The target is the carrier domain-containing protein from Polarella glacialis, and the binder is a 77-residue minibinder.

Target sequence: MAEDAQTTPGTEVQASPAAPPAGPTLEQLIEQITDIAGTLVGDEVASETPLMDAGLDSLAAVEFQNMLAKDFQGTSMPSTMMFDFPTAKEIATHLSTQLKGVHR

Starting binder sequence: SRGAFERIAEVLERIFPDDPNYMQLIAIFFEVYIKRGELDKALDLLEQILRRGLISEEDYRELERLLREAYEEARRQ

Every structure and every verdict on binding given here is computed; nothing has been measured in the laboratory.

The first candidate carries the replacement F29M and ranks far worse than the baseline, which here is the starting design. F29 lies in the binder's helix 2, where it packs against the target's S58, A61, V62, M82 and F83. M29 keeps only S58 and F83. Methionine is hydrophobic but has no aromatic ring, so it probably fills this patch less completely. F29 stays.

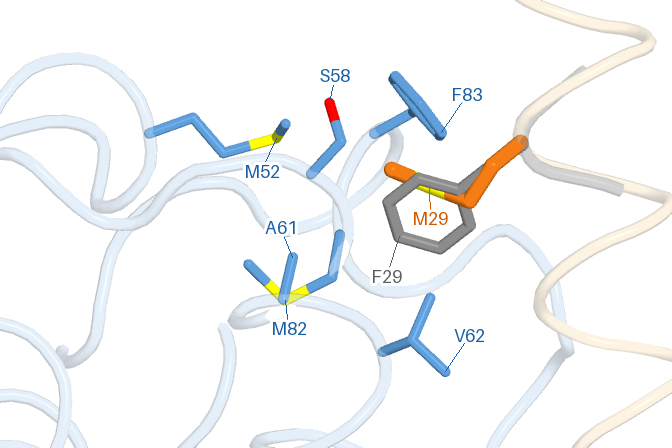
Close-up of F29M, with the old side chain in gray, the new one in orange and the target's M52, S58, A61, V62, M82 and F83 in blue. Only one of the repeated predictions is pictured each time, with dashes for its possible hydrogen bonds; the text follows the consensus of the predictions, so the two can differ.

At the same position, the replacement F29D is strongly disfavored by the calculation. The baseline's phenylalanine touches five target residues, most of them hydrophobic, whereas for D29 the model finds no placement of the binder it can trust, leaving no new contacts to compare. A likely reason is that a small, negatively charged side chain is poorly suited to a largely nonpolar surface. The baseline is retained.

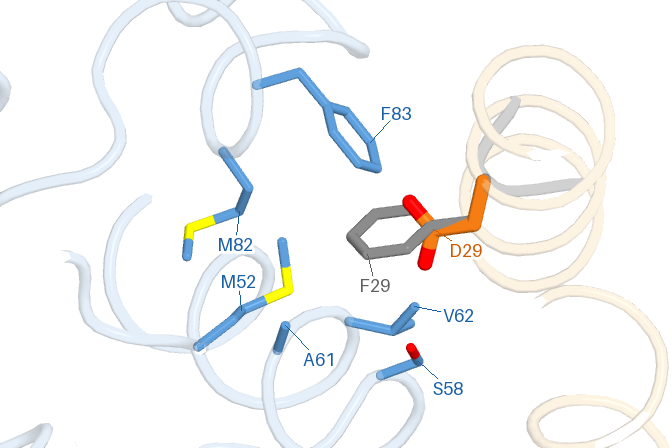
Close-up of F29D, laid onto the earlier design's pose, with the target's M52, S58, A61, V62, M82 and F83.

The next candidate replaces a leucine with glutamine, L25Q, and is expected to be a weaker binder. L25, also in helix 2, packs on the target's V62, Q65 and S79. Q25 makes only faint contact with V62, Q65 and N66, and S79 is lost. Glutamine's polar amide presumably gains less than leucine does from being buried against V62. The design keeps L25.

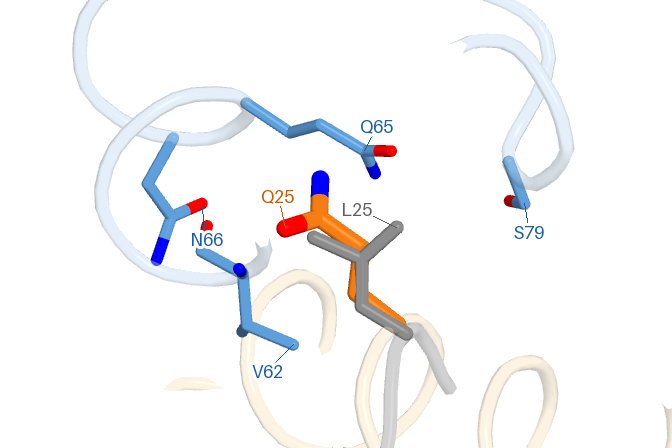
Close-up of L25Q, with the target's V62, Q65, N66 and S79.

With Y22W, predicted binding is essentially unchanged. Y22 sits in helix 2 and packs on the target's V62 and E63; W22 holds V62, gives up E63 and reaches L59 instead. Elsewhere, the binder's I49 no longer packs on L59. One aromatic side chain stands in for another, and the gain and losses of contact may roughly cancel. With no advantage shown, the baseline keeps Y22.

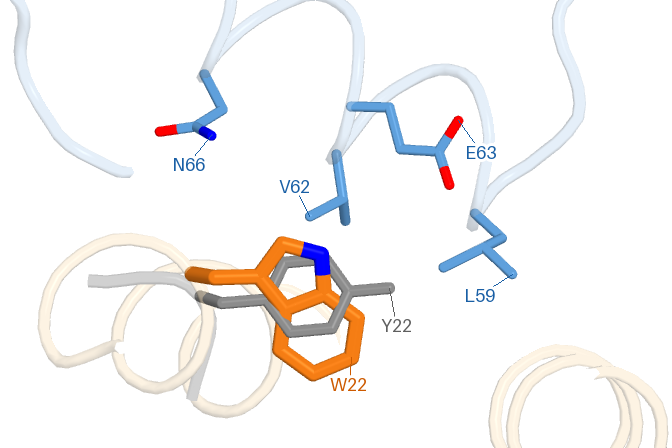
Close-up of Y22W, with the target's L59, V62, E63 and N66.

In helix 3, the replacement Q48H leaves a candidate that ranks far worse. Q48 packs on the target's D57 and L59, and its side chain also hydrogen-bonds to the backbone of L59. H48 still packs on both residues, but the hydrogen bond is gone. Its loss is the only recorded change in contact here, so it is the most plausible cause of the drop. Q48 remains in place.

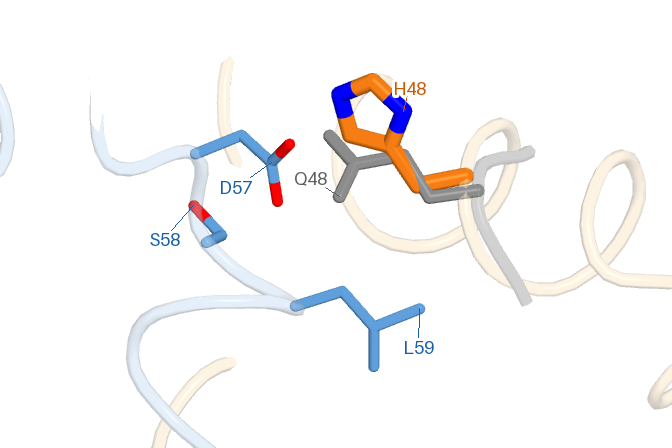
Close-up of Q48H, with the target's D57, S58 and L59.

Y33F removes a single hydroxyl group from helix 2, and predicted binding is reduced. Y33 packs on the target's S58 and F83 and hydrogen-bonds to S58. F33 preserves the packing on both but cannot make that bond. The comparison is a clean one, since the ring is kept, and it suggests that the hydroxyl earns its place beside a polar serine. The baseline still has Y33.

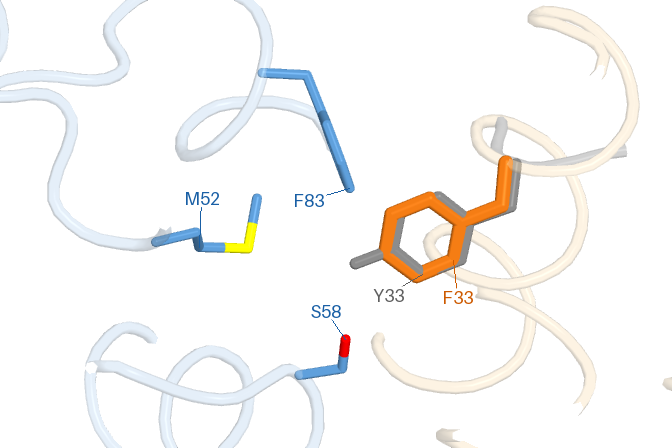
Close-up of Y33F, with the target's M52, S58 and F83.

F29A returns to the phenylalanine in helix 2, and this candidate too is expected to be a much weaker binder. The side chain that covers S58, A61, V62, M82 and F83 is cut back to a methyl group, and again the model offers no trustworthy placement. Alanine is nonpolar, so charge cannot be the problem here; the loss of bulk probably is. F29 is kept.

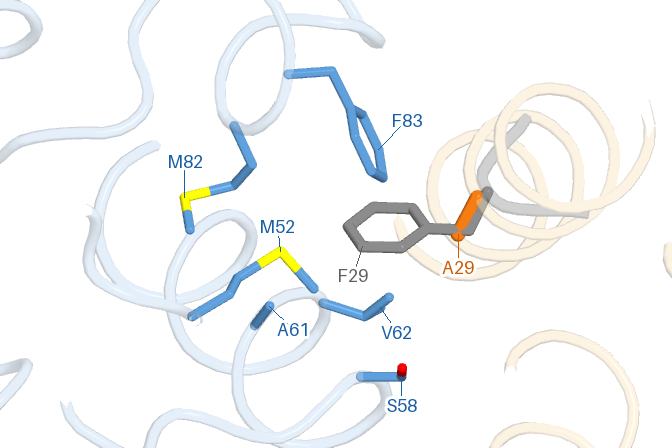
Close-up of F29A, with the target's M52, S58, A61, V62, M82 and F83.

L45F, in helix 3, is favored by the calculation and ranks better than the baseline. L45 packs on the target's S58 and L59; F45 holds both and adds V62. Two other binder residues gain contacts as well: F29 now packs on M52, and L54 on L59. The larger aromatic side chain probably covers more of the hydrophobic surface around L59 and V62. L45F is carried forward, and the baseline now contains F45.

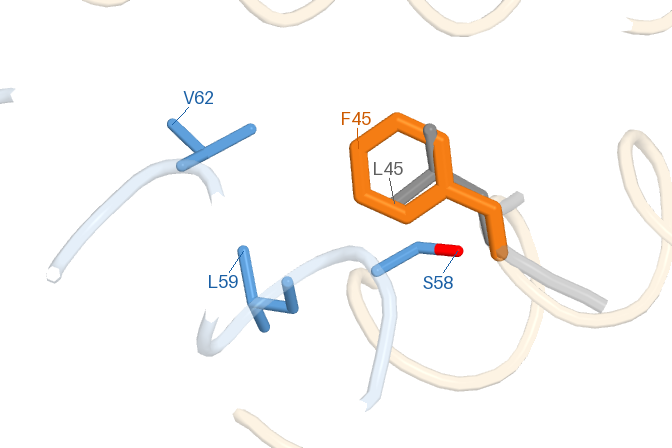
Close-up of L45F, with the target's S58, L59 and V62.

On this new baseline, Y22M makes no real difference to the ranking. Y22 now packs on the target's V62 alone, and M22 does the same. Both side chains can offer nonpolar surface to a valine, which may be all that is asked of this position. The replacement is not adopted, and Y22 stays.

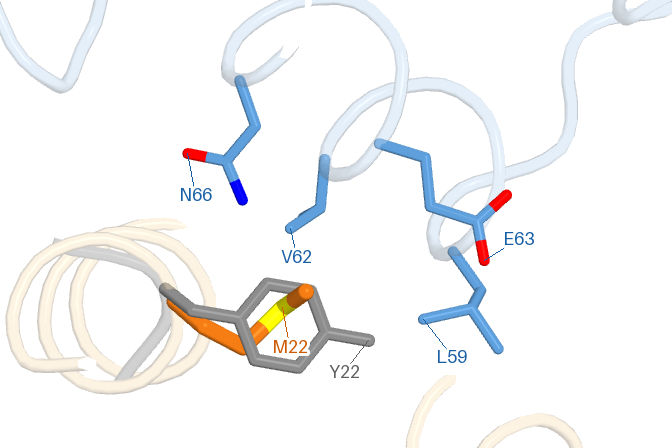
Close-up of Y22M, with the target's L59, V62, E63 and N66.

The candidate with V32Y ranks far worse. V32, in helix 2, packs on the target's F83, and Y32 packs on the same residue, so the listed contacts do not explain the fall. Tyrosine is much larger than valine and carries a polar hydroxyl, and perhaps the space near F83 does not accommodate it well, but that remains a guess. The baseline retains V32.

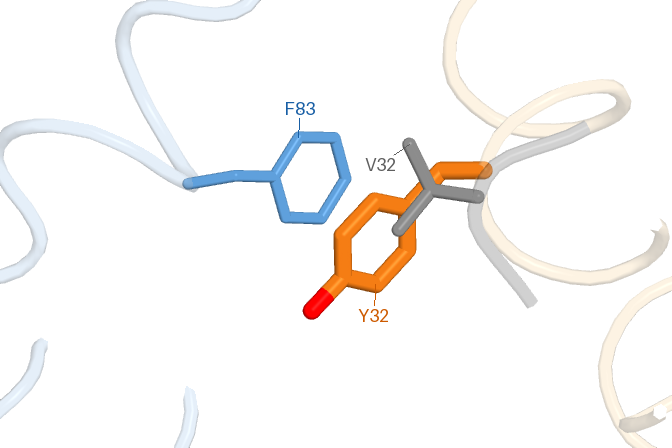
Close-up of V32Y, with the target's F83.

Predicted binding is improved by I28T, another replacement in helix 2. I28 packs on the target's S79 and T80, and T28 packs on the same pair, while F29 loses its contact with M52. The contact list therefore shows no gain. The inference must rest on polarity: a threonine may suit two hydroxyl-bearing neighbors better than a purely hydrocarbon side chain does, though no hydrogen bond is seen. I28T is carried forward, so the baseline now has both F45 and T28.

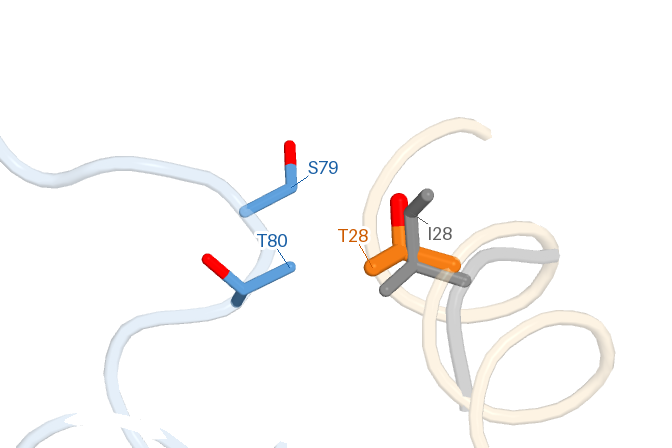
Close-up of I28T, with the target's S79 and T80.

I55V trims one methylene group from a residue in a binder loop, and the candidate ranks about level with the baseline. Neither I55 nor V55 makes a steady contact with the target. A small change between two similar hydrophobic side chains, away from the interface, would be expected to matter little. I55 is left as it is.

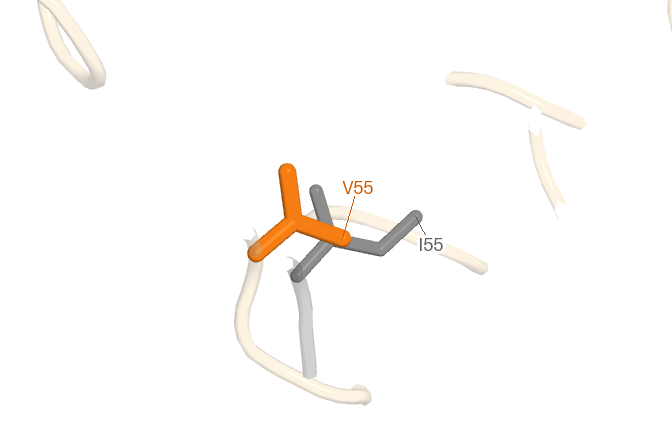
Close-up of I55V, where no target residue is close enough to be drawn.

For R36Q, the calculation finds no meaningful change. R36, in helix 2, only grazes the target's F83, and Q36 has no steady contact at all. The binder's R52 also loses its salt bridge with the target's E63 in this model. Neither loss appears to cost much, perhaps because the contact at position 36 is so slight to begin with. The baseline keeps R36.

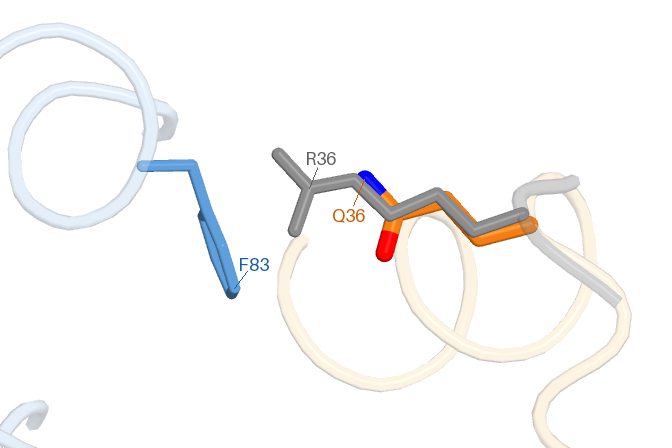
Close-up of R36Q, with the target's F83.

L50R puts a positive charge into helix 3, and predicted binding is unchanged. Neither L50 nor R50 has a steady contact with the target, although L54 stops packing on L59 when the replacement is made. The position seems to lie outside the working interface, which would explain why even a change from hydrophobic to charged has little effect. L50 stays in the design.

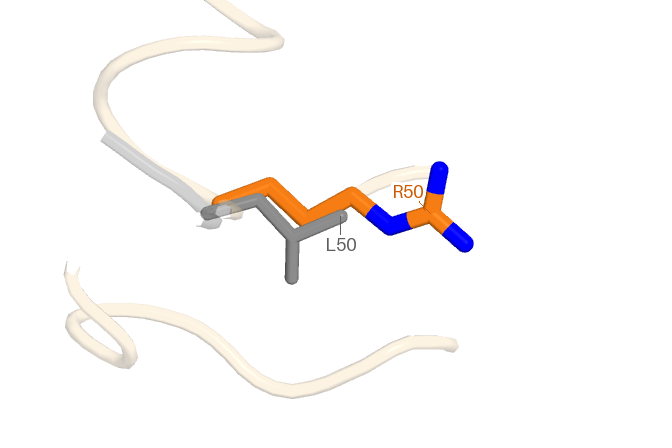
Close-up of L50R, where no target residue is close enough to be drawn.

F45W enlarges the aromatic side chain in helix 3, and it is heavily disfavored by the calculation. F45 packs on the target's S58, L59 and V62; with W45 the model gives no reliable placement, so there is no new set of contacts to read. The indole is bulkier than a phenyl ring and may be too large for this site. F45 is retained.

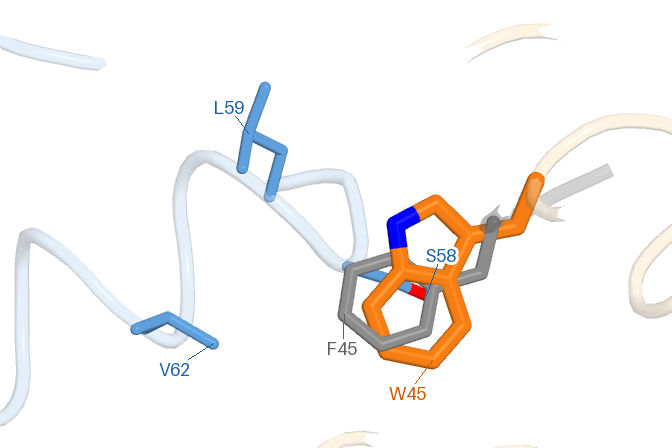
Close-up of F45W, with the target's S58, L59 and V62.

When R52Q removes a positive charge from helix 3, the candidate ranks about the same as the baseline. R52 packs on the target's L59 and forms a salt bridge with E63. Q52 keeps the packing but, being neutral, cannot form the salt bridge. The charge pair therefore seems to add little to predicted binding, possibly because it is exposed to water. R52 is kept all the same.

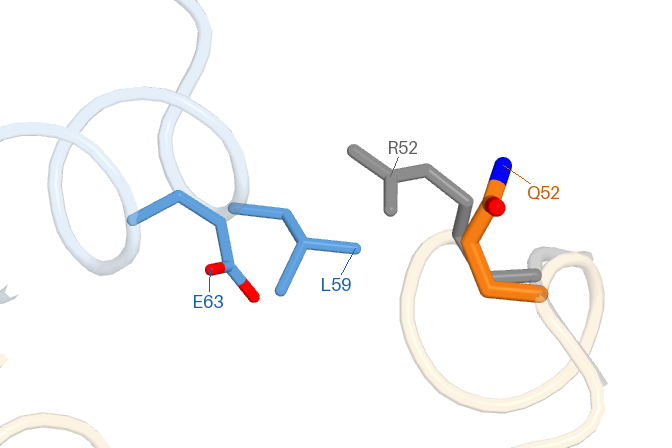
Close-up of R52Q, with the target's L59 and E63.

Y22R leaves predicted binding where it was. Y22 packs on the target's V62, whereas R22 gives up that contact and forms a salt bridge with E63. At the same time, R52 loses its own salt bridge with E63. One charge pair replaces another, which may be why the balance hardly moves. The baseline continues with Y22.

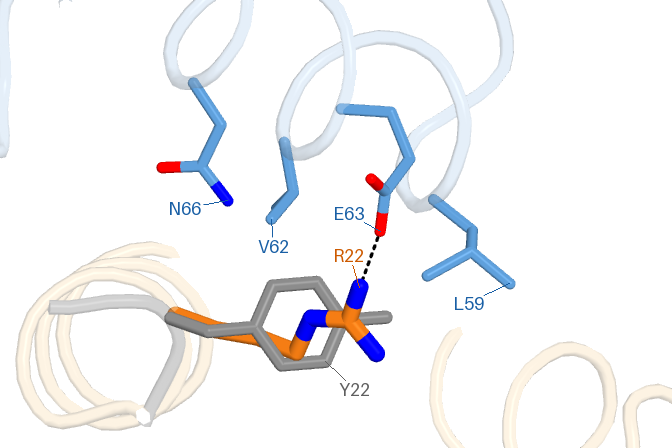
Close-up of Y22R, with the target's L59, V62, E63 and N66.

F45T is expected to be a far weaker binder. T45 packs on the target's S58 and hydrogen-bonds to it, but the contacts of F45 with L59 and V62 disappear. Elsewhere, Q24 gains a hydrogen bond to S79 and I49 packs on L59, while L54 lets go of L59. The new polar contacts evidently do not compensate, probably because threonine is too small to cover the hydrophobic surface. F45 remains.

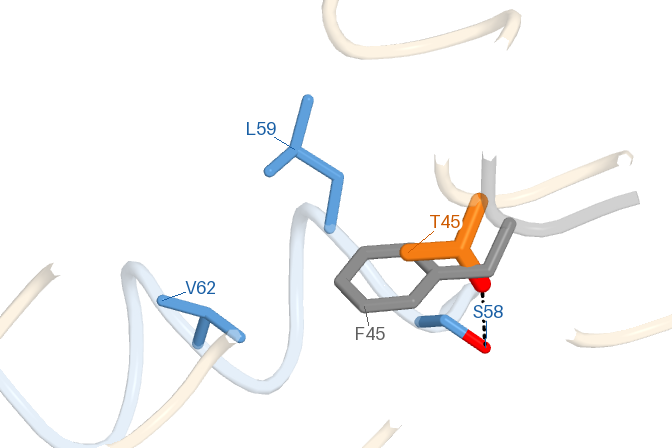
Close-up of F45T, with the target's S58, L59 and V62.

The best design overall is therefore the starting sequence with L45F + I28T, and it ranks far better than the start, with a confidently predicted interface.

Final binder sequence: SRGAFERIAEVLERIFPDDPNYMQLIATFFEVYIKRGELDKALDFLEQILRRGLISEEDYRELERLLREAYEEARRQ

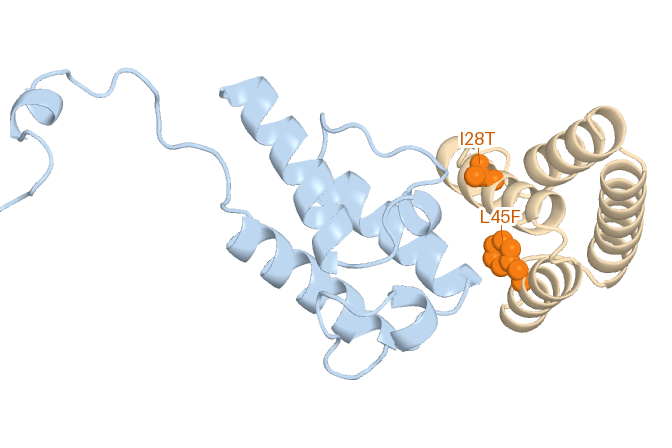
The whole final complex, with the target in pale blue, the binder in pale orange and the side chains that differ from the start shown as orange spheres.

What the predictions favor for this target is a hydrophobic core with a few well-placed polar groups. The core rests on two phenylalanines. Position 29 wants the full aromatic ring against S58, A61, V62, M82 and F83, since methionine, aspartate and alanine all rank far worse. Position 45 wants a ring of just that size over S58, L59 and V62: leucine is good, phenylalanine better, and both tryptophan and threonine much worse. Leucine at 25 and valine at 32 complete the core, though each has been tested against only one alternative.

The polar groups matter where they meet a specific partner. Glutamine at 48, bonded to the backbone of L59, and tyrosine at 33, bonded to S58, both appear worth keeping. At 28, beside S79 and T80, threonine is preferred to isoleucine, for reasons the contacts do not settle.

Other positions are forgiving. Position 22 accepts tyrosine, tryptophan, methionine or arginine, and the salt bridge from R52 to E63 can be lost without a clear penalty. The single replacements tried at 36, 50 and 55 also change little. The things to avoid are a charged or shortened side chain at 29, a polar one at 25, and extra bulk at 32 or beyond phenylalanine at 45.